# Editing a minibinder against a DUF3870 domain-containing protein

Target, a DUF3870 domain-containing protein from Bacillota: MKTLLFSAHAQLPEGTDIYENFKYVSLVLTVDGNNGTILECSTPVYCKQTSDFVADIVRGKSLEKDVSTILGEIESRMHTGSKRSLITAVQMIHNRYMMAKEKKLVRKNA

Starting binder: SPFPLPSPPDKEIYEQMLRQVRRMRRVGFEMSFEELVTYFSFLVPLSKEEIRRIVKAILEELGQ

A model of the two together, with the target as the first chain:
Amino acid sequence: MKTLLFSAHAQLPEGTDIYENFKYVSLVLTVDGNNGTILECSTPVYCKQTSDFVADIVRGKSLEKDVSTILGEIESRMHTGSKRSLITAVQMIHNRYMMAKEKKLVRKNA
Amino acid sequence: SPFPLPSPPDKEIYEQMLRQVRRMRRVGFEMSFEELVTYFSFLVPLSKEEIRRIVKAILEELGQ
């Protein structure tokens, strides 16, 4: 099994000048390169409890089959200020996974 | 022949969504109508009803 690492950083669009801390999410996924199964998840900006909650949503789900389920679970179950940034980060990683898969297909067919 | 009007936002969004669906198909990702609607509801600034209409049009164009 070849394991791939994907990461993404996303910021909320509503920073204010009274907050010097931008509300952003860093998302790191370890993924099975054959089928897109998410093996491990880290969210370095979140506290452990929130990071574990995100990990429980995504672990075992596939970037090939389950992206809409992951997004729906975040939307419906997470009531945090960075929820939109997390959703964006998942979509960014999904895009990067597709790009990696496309490159593999081009090399295989060449 | 074009009269030079600004492109409506729906045309640009349609092309972006179509490109994304084509990429999914090329790599073998299969998403149902409802899964695509959910996916795009978090990505594009349109109502869910408009997204349903666009996804339906995209799937008809792609022969599904």

All structures and binding outcomes here were predicted by computer, and none was measured.

## Met24 and Met31 to arginine, Phe42 to tryptophan

Arginine in place of the binder's Met24 and Met31, with tryptophan in place of Phe42, was predicted to be highly detrimental to binding. The mutant could not be placed reliably on the target. Both methionines had only grazed it, whereas Phe42, in helix 2, had rested against the target's Leu71, Glu75 and Ile87. A larger ring may have crowded that patch, but the added charges could also have been responsible. The starting design remained the current lead.

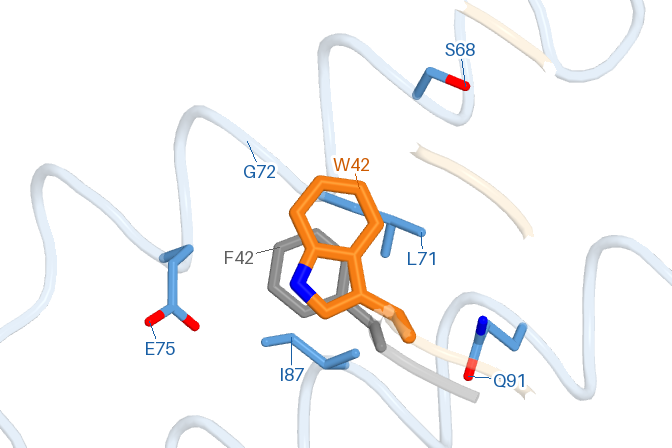
Tryptophan (orange) in place of Phe42 (gray), with target residues in blue, including Leu71, Glu75 and Ile87. The close-ups each come from a single predicted structure, whose polar contacts are dashed; the text follows the consensus of the predictions, so the two can differ.

## Phe29 to serine

In silico, serine in place of the binder's Phe29 raised affinity, and this mutant became the current lead. The loop phenylalanine had lain against the target's Glu64, His94, Tyr97 and Met98. Serine hydrogen-bonded to the target's His94 and to the backbone of its Leu63 and Glu64, while the binder's Met24 and Val27 gained packing on target Met98. A small polar residue apparently satisfied nearby polar groups and let helix 1 settle.

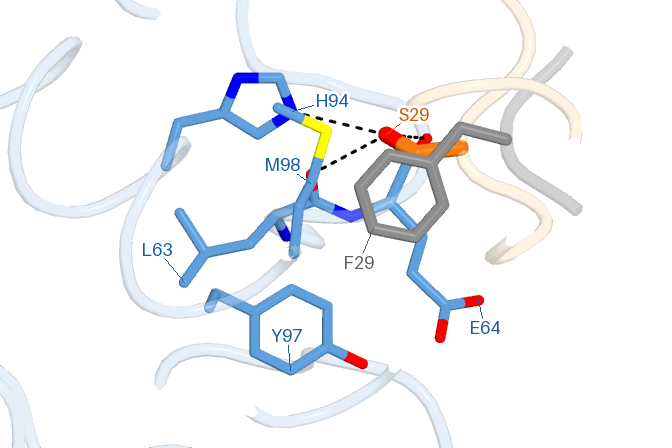
Serine in place of Phe29, beside target Leu63, Glu64, His94, Tyr97 and Met98.

## Val27 to alanine

With alanine in place of the binder's Val27, predicted affinity decreased sharply, and the edit was dropped. Valine, in helix 1, had touched the target's Met98, Lys101 and Glu102. Alanine offers less nonpolar surface, but the mutant had no dependable pose, so its contacts could not explain the loss.

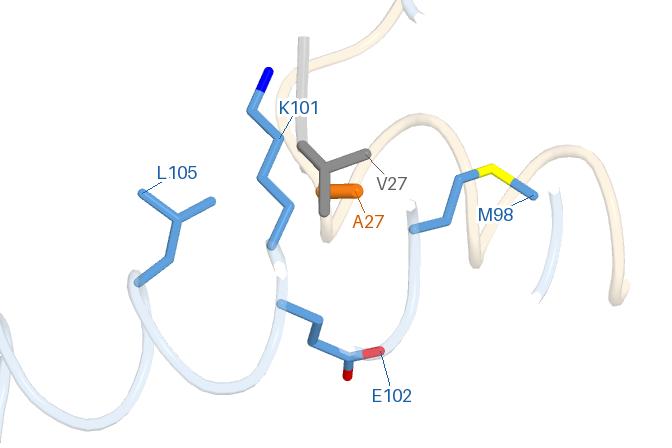
Alanine in place of Val27, near target Met98, Lys101, Glu102 and Leu105.

## Lys11 to glutamate, Thr38 to phenylalanine

Against the current lead, glutamate in place of the binder's Lys11 and phenylalanine in place of Thr38 were computed to be positive for binding. Both were kept. Position 11 made no lasting contact either way. In helix 2, threonine had touched the target's Ser68, whereas phenylalanine covered its Leu71 and Gly72. Glycine leaves room on a helix surface for a flat ring, a plausible source of the gain, though neither edit was tested alone. The binder's Glu35 also lost its backbone hydrogen bond to target Ser68.

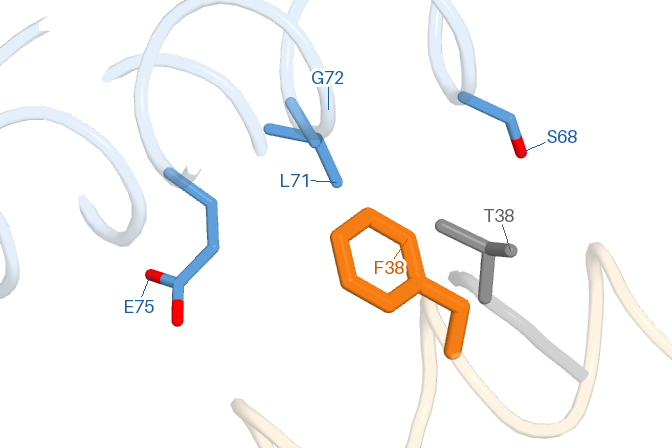
Phenylalanine in place of Thr38, beside target Ser68, Leu71 and Gly72.

## Val27 to isoleucine, Tyr39 to histidine

With isoleucine in place of Val27 and histidine in place of Tyr39, the binder was predicted to bind far more loosely, and the current lead stood. Isoleucine extended valine's reach to the target's Tyr97 and Leu105. Tyrosine, in helix 2, had packed against the target's Val67, Leu71, Gln91 and His94 and hydrogen-bonded to His94. The smaller histidine retained only a backbone hydrogen bond with target Gln91, and the binder's Ser29 also lost its bond to target His94. This suggested that the tyrosine mattered, although isoleucine may have shared the blame.

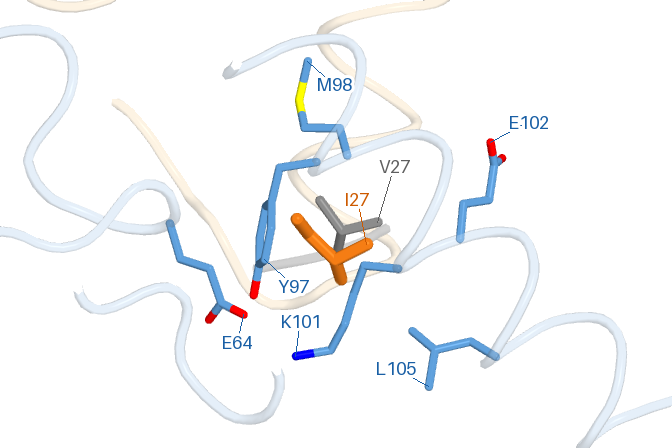
Isoleucine in place of Val27, among target Tyr97, Met98, Lys101, Glu102 and Leu105.

## Pro2 to leucine, Arg23 to methionine, Arg53 to lysine

This mutant had leucine in place of the binder's Pro2, methionine in place of Arg23 and lysine in place of Arg53. Predicted binding was enhanced, and it became the current lead. Positions 2 and 53 did not engage the target. In helix 1, methionine gave up arginine's salt bridge to the target's Glu102 but still lay against its Met98, Met99 and Glu102. A flexible nonpolar chain may have suited those methionines better. The binder's Pro4 also came to touch target Thr88 and Met92, so the credit could not be assigned.

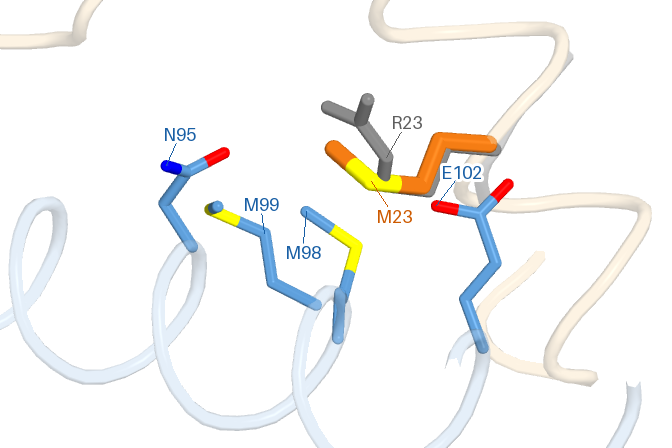
Methionine in place of Arg23, beside target Met98, Met99 and Glu102.

## Pro4 to aspartate

For predicted binding, aspartate in place of the binder's Pro4 was neutral, and it was not adopted. Proline's contacts with the target's Thr88 and Met92 disappeared, while the neighboring binder residue Phe3 gained packing on target Gln91. The N-terminal loop seemed to have traded one foothold for another.

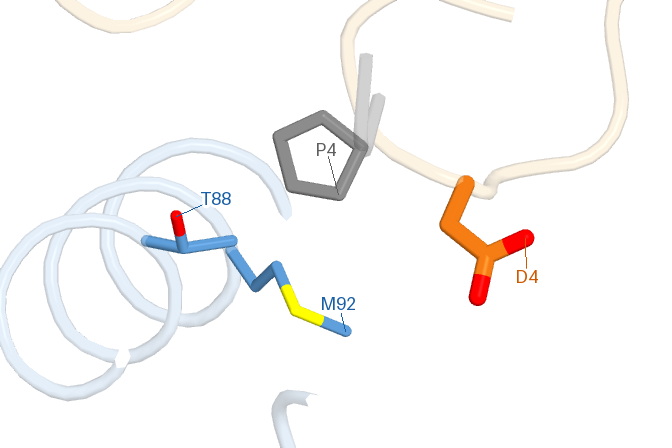
Aspartate in place of Pro4, with target Thr88 and Met92.

## Pro4 to aspartate, Val27 to alanine, Lys56 to arginine

In silico, aspartate in place of the binder's Pro4, alanine in place of Val27 and arginine in place of Lys56 together raised affinity. All were carried forward. Asp4 again left the target as the binder's Phe3 met target Gln91, and position 56, in helix 3, stayed clear of the interface. Alanine preserved valine's contacts with the target's Met98, Lys101 and Glu102 and added a backbone hydrogen bond with Lys101. The binder's Arg26 gained packing on target Glu102, while its Ser29 lost hold of target Glu64.

The short side chain may have let helix 1 approach more closely. Yet the same alanine had fared very badly in an earlier lead, so its effect seemed to depend on the surrounding sequence.

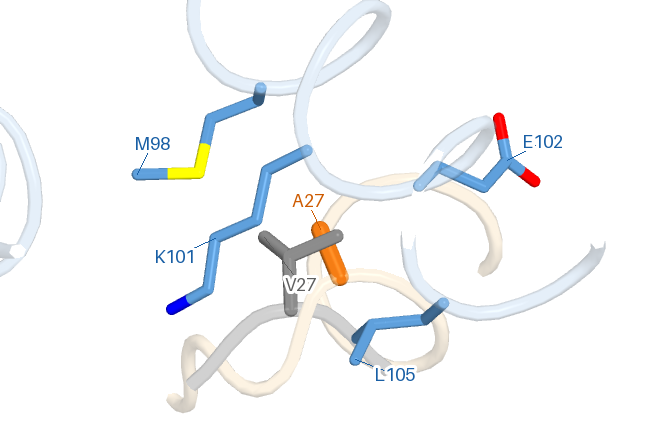
Alanine in place of Val27, beside target Met98, Lys101 and Glu102.

## Met23 to phenylalanine, Arg26 to lysine, Tyr39 to glutamate

With phenylalanine in place of the binder's Met23, lysine in place of Arg26 and glutamate in place of Tyr39, predicted affinity decreased steeply. The mutant was discarded, and no trustworthy complex emerged. Each edit had altered a contact residue: Met23 lay on the target's methionines, Arg26 formed a salt bridge with its Glu102, and Tyr39 covered its Val67 and Leu71. A carboxylate would suit that last, nonpolar patch poorly, but the effects could not be separated.

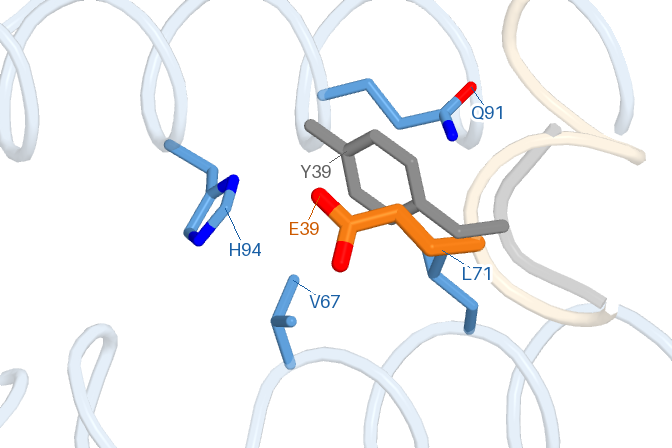
Glutamate in place of Tyr39, with the mutant overlaid on the earlier design's pose near target Val67, Leu71, Gln91 and His94.

## Phe3 to glutamate, Gln20 to asparagine, Glu35 to proline

Compared with the current lead, glutamate in place of the binder's Phe3, asparagine in place of Gln20 and proline in place of Glu35 were computed to be strongly negative for binding. None was kept, and the pose was too uncertain to read. Phe3 had covered the target's Gln91, Met92 and Asn95, and Gln20 had hydrogen-bonded to that Asn95. Glu35 had only brushed target Ser68, but proline can distort a helix. Lost packing, shorter reach or a disturbed helix 2 could each have contributed.

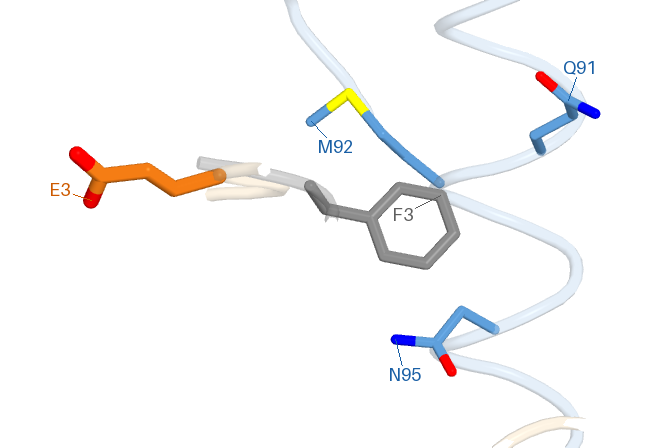
Glutamate in place of Phe3, near target Gln91, Met92 and Asn95.

## Pro9 to serine, Arg25 to lysine

With serine in place of Pro9 and lysine in place of Arg25, the binder was expected to bind more tightly, and this mutant became the current lead. Neither position, one in a loop and the other in helix 1, held a steady contact before or after. The binder's Met31 gained packing on target Val67, while its Gln20 lost the hydrogen bond to target Asn95 and its Ser29 left target Met98. These shifts did not clearly explain the improvement.

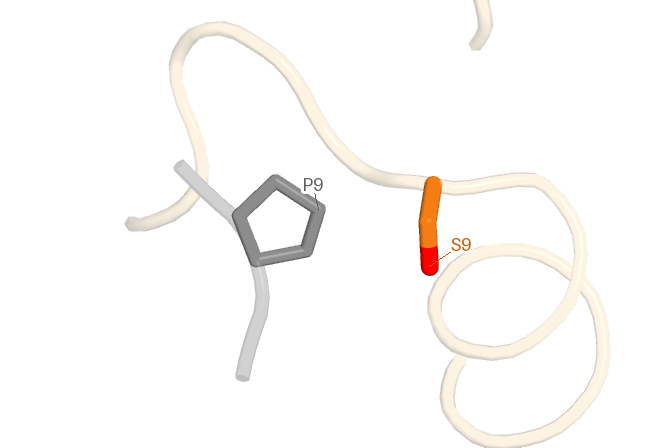
Serine in place of Pro9, with the old binder overlaid on the new pose and no target residue close enough to be drawn.

## Met23 to phenylalanine

Here phenylalanine stood in place of the binder's Met23 as the only edit. Predicted binding was greatly diminished, and methionine stayed. The ring touched the same target residues, Met98, Met99 and Glu102, but the binder's Arg26 lost its packing on Glu102 and its Ala27 lost packing on Lys101 and Glu102. A rigid ring may have propped this end of helix 1 away, where flexible arginine and methionine had fitted. Regained contacts from the binder's Gln20 and Met24 did not compensate.

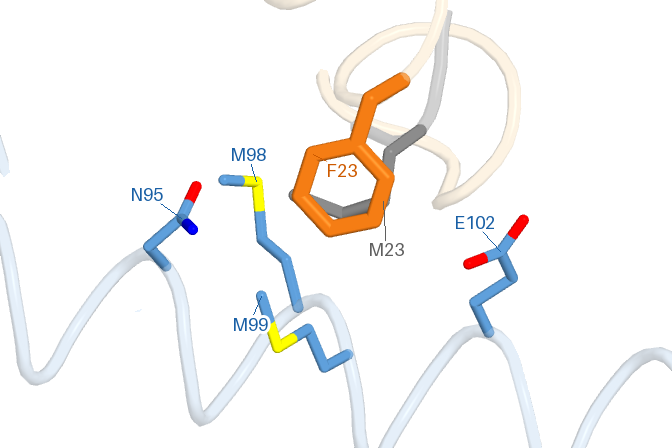
Phenylalanine in place of Met23, beside target Met98, Met99 and Glu102.

## Ile13 to arginine, Glu60 to lysine

For predicted binding, arginine in place of the binder's Ile13 and lysine in place of Glu60 were neutral, leaving the current lead unchanged. These positions in helices 1 and 3 stayed off the interface, which probably explained why the extra positive charge mattered little. The binder's Gln20 regained its bond to target Asn95, while its Met31 left target Val67.

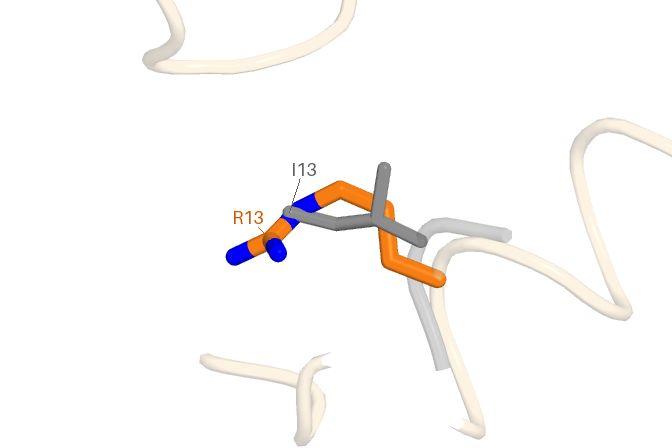
Arginine in place of Ile13, with no target residue near enough to be shown.

## Pro8 and Glu30 to lysine

In silico, lysine in place of both Pro8 and Glu30 left the binder's affinity about the same, and the edits were not retained. Neither loop position engaged the target before or after. The hydrogen bond from the binder's Gln20 to target Asn95 returned, again without evident benefit.

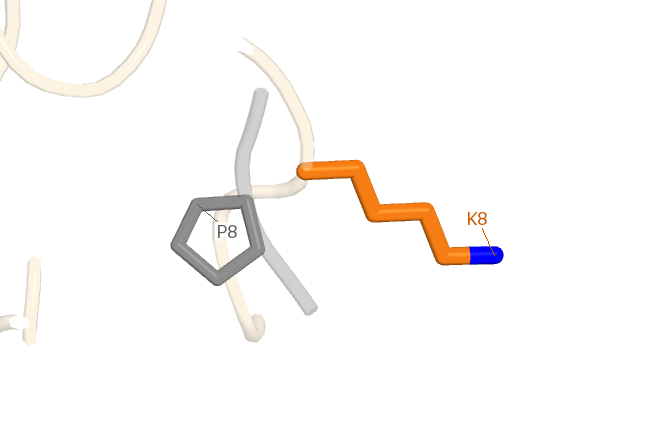
Lysine in place of Pro8, with no target residue in range to be drawn.

## Arg26 to alanine

With alanine in place of the binder's Arg26, predicted affinity decreased, so arginine was retained. Alanine still touched the target's Glu102 from helix 1 but could not form the salt bridge. Because this edit stood alone, it gave good reason to infer that the charge pair helped.

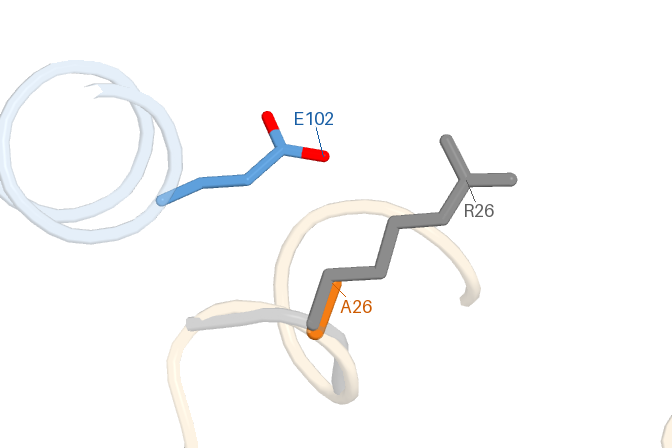
Alanine in place of Arg26, beside target Glu102.

## Phe3 to methionine, Tyr39 to threonine

Relative to the current lead, methionine in place of the binder's Phe3 and threonine in place of Tyr39 were computed to be strongly negative for binding, and both were dropped. No credible pose was found. Both edits removed an aromatic ring from beside the target's Gln91, and threonine was probably too short to span its Val67, Leu71 and His94 as tyrosine had. Either loss could have been responsible.

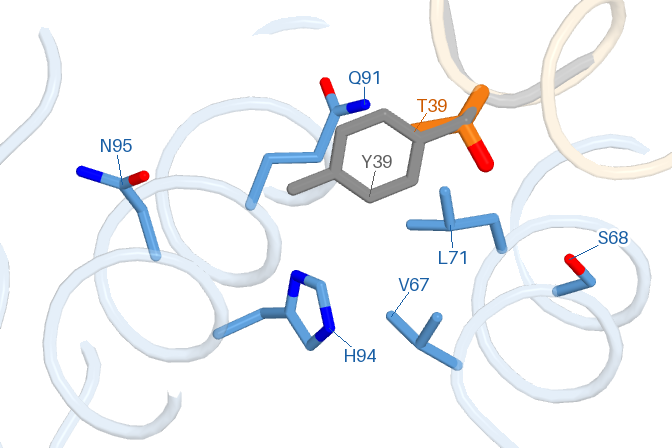
Threonine in place of Tyr39, with the mutant overlaid on the earlier design's pose near target Val67, Leu71, Gln91 and His94.

## Phe3 to tyrosine

With tyrosine in place of Phe3, the binder was predicted to bind more loosely, and the current lead stood. Tyrosine kept the packing on the target's Gln91 and Met92 and added a hydrogen bond to the Gln91 backbone, but it lost contact with target Asn95. The hydroxyl may have shifted the ring, or cost more to strip of water than its new bond repaid.

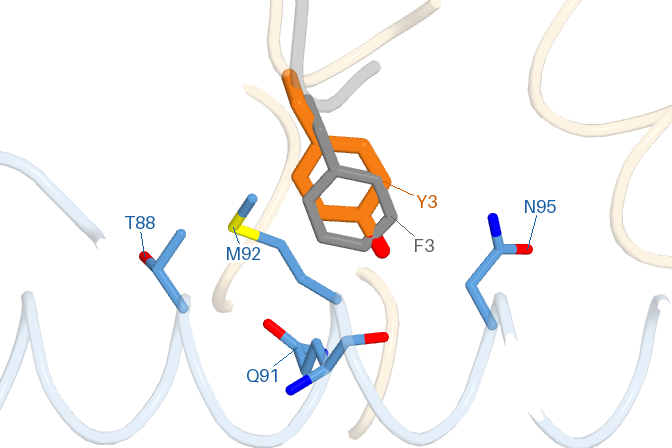
Tyrosine in place of Phe3, beside target Gln91, Met92 and Asn95.

## The best design

The overall best was the lead that had acquired Ser9 and Lys25. It also carried Leu2, Asp4, Glu11, Met23, Ala27, Ser29, Phe38, Lys53 and Arg56. It was predicted to bind far better than the starting design, with a confidently modelled interface.

Final binder: SLFDLPSPSDEEIYEQMLRQVRMMKRAGSEMSFEELVFYFSFLVPLSKEEIRKIVRAILEELGQ

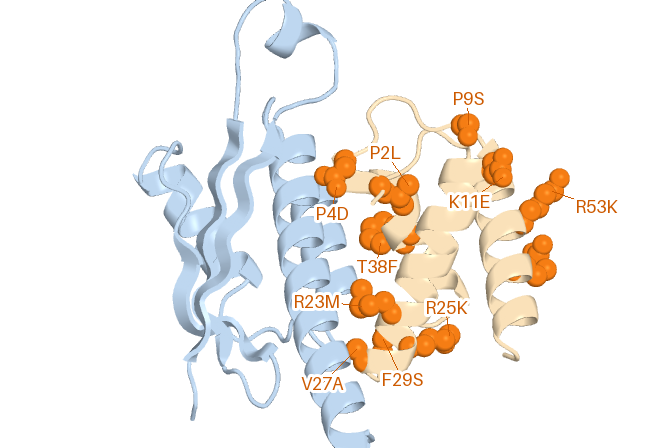
The whole final complex, with the target in pale blue, the binder in pale orange and side chains that differ from the start as orange spheres.

## What the predictions favored for this target

The predictions favored aromatic side chains along the binder's helix 2: Phe38 over the target's Leu71 and Gly72, Tyr39 across its Val67, Leu71, Gln91 and His94, and Phe42 against its Leu71, Glu75 and Ile87. Every mutant that replaced Tyr39 or Phe42 fared much worse, though each carried other edits. The binder's Met31, Glu35 and Leu43 added contacts with target Val67, Ser68 and Gln91, respectively.

In helix 1, they favored flexible methionine at position 23 against the target's Met98 and Met99, and arginine at 26 to pair with its Glu102. Alanine at 27 fitted beside target Lys101, but only in the later sequence. In the binder's loops, phenylalanine was preferred at position 3, against target Gln91, Met92 and Asn95. Small, polar serine beat phenylalanine at 29, although it was not among the final design's main contacts.

The clearest things to avoid were phenylalanine at binder position 23, loss of the charge at 26 and an added hydroxyl on the ring at 3. An extra hydrogen bond did not by itself improve predicted binding, and neither did extra positive charge away from the interface.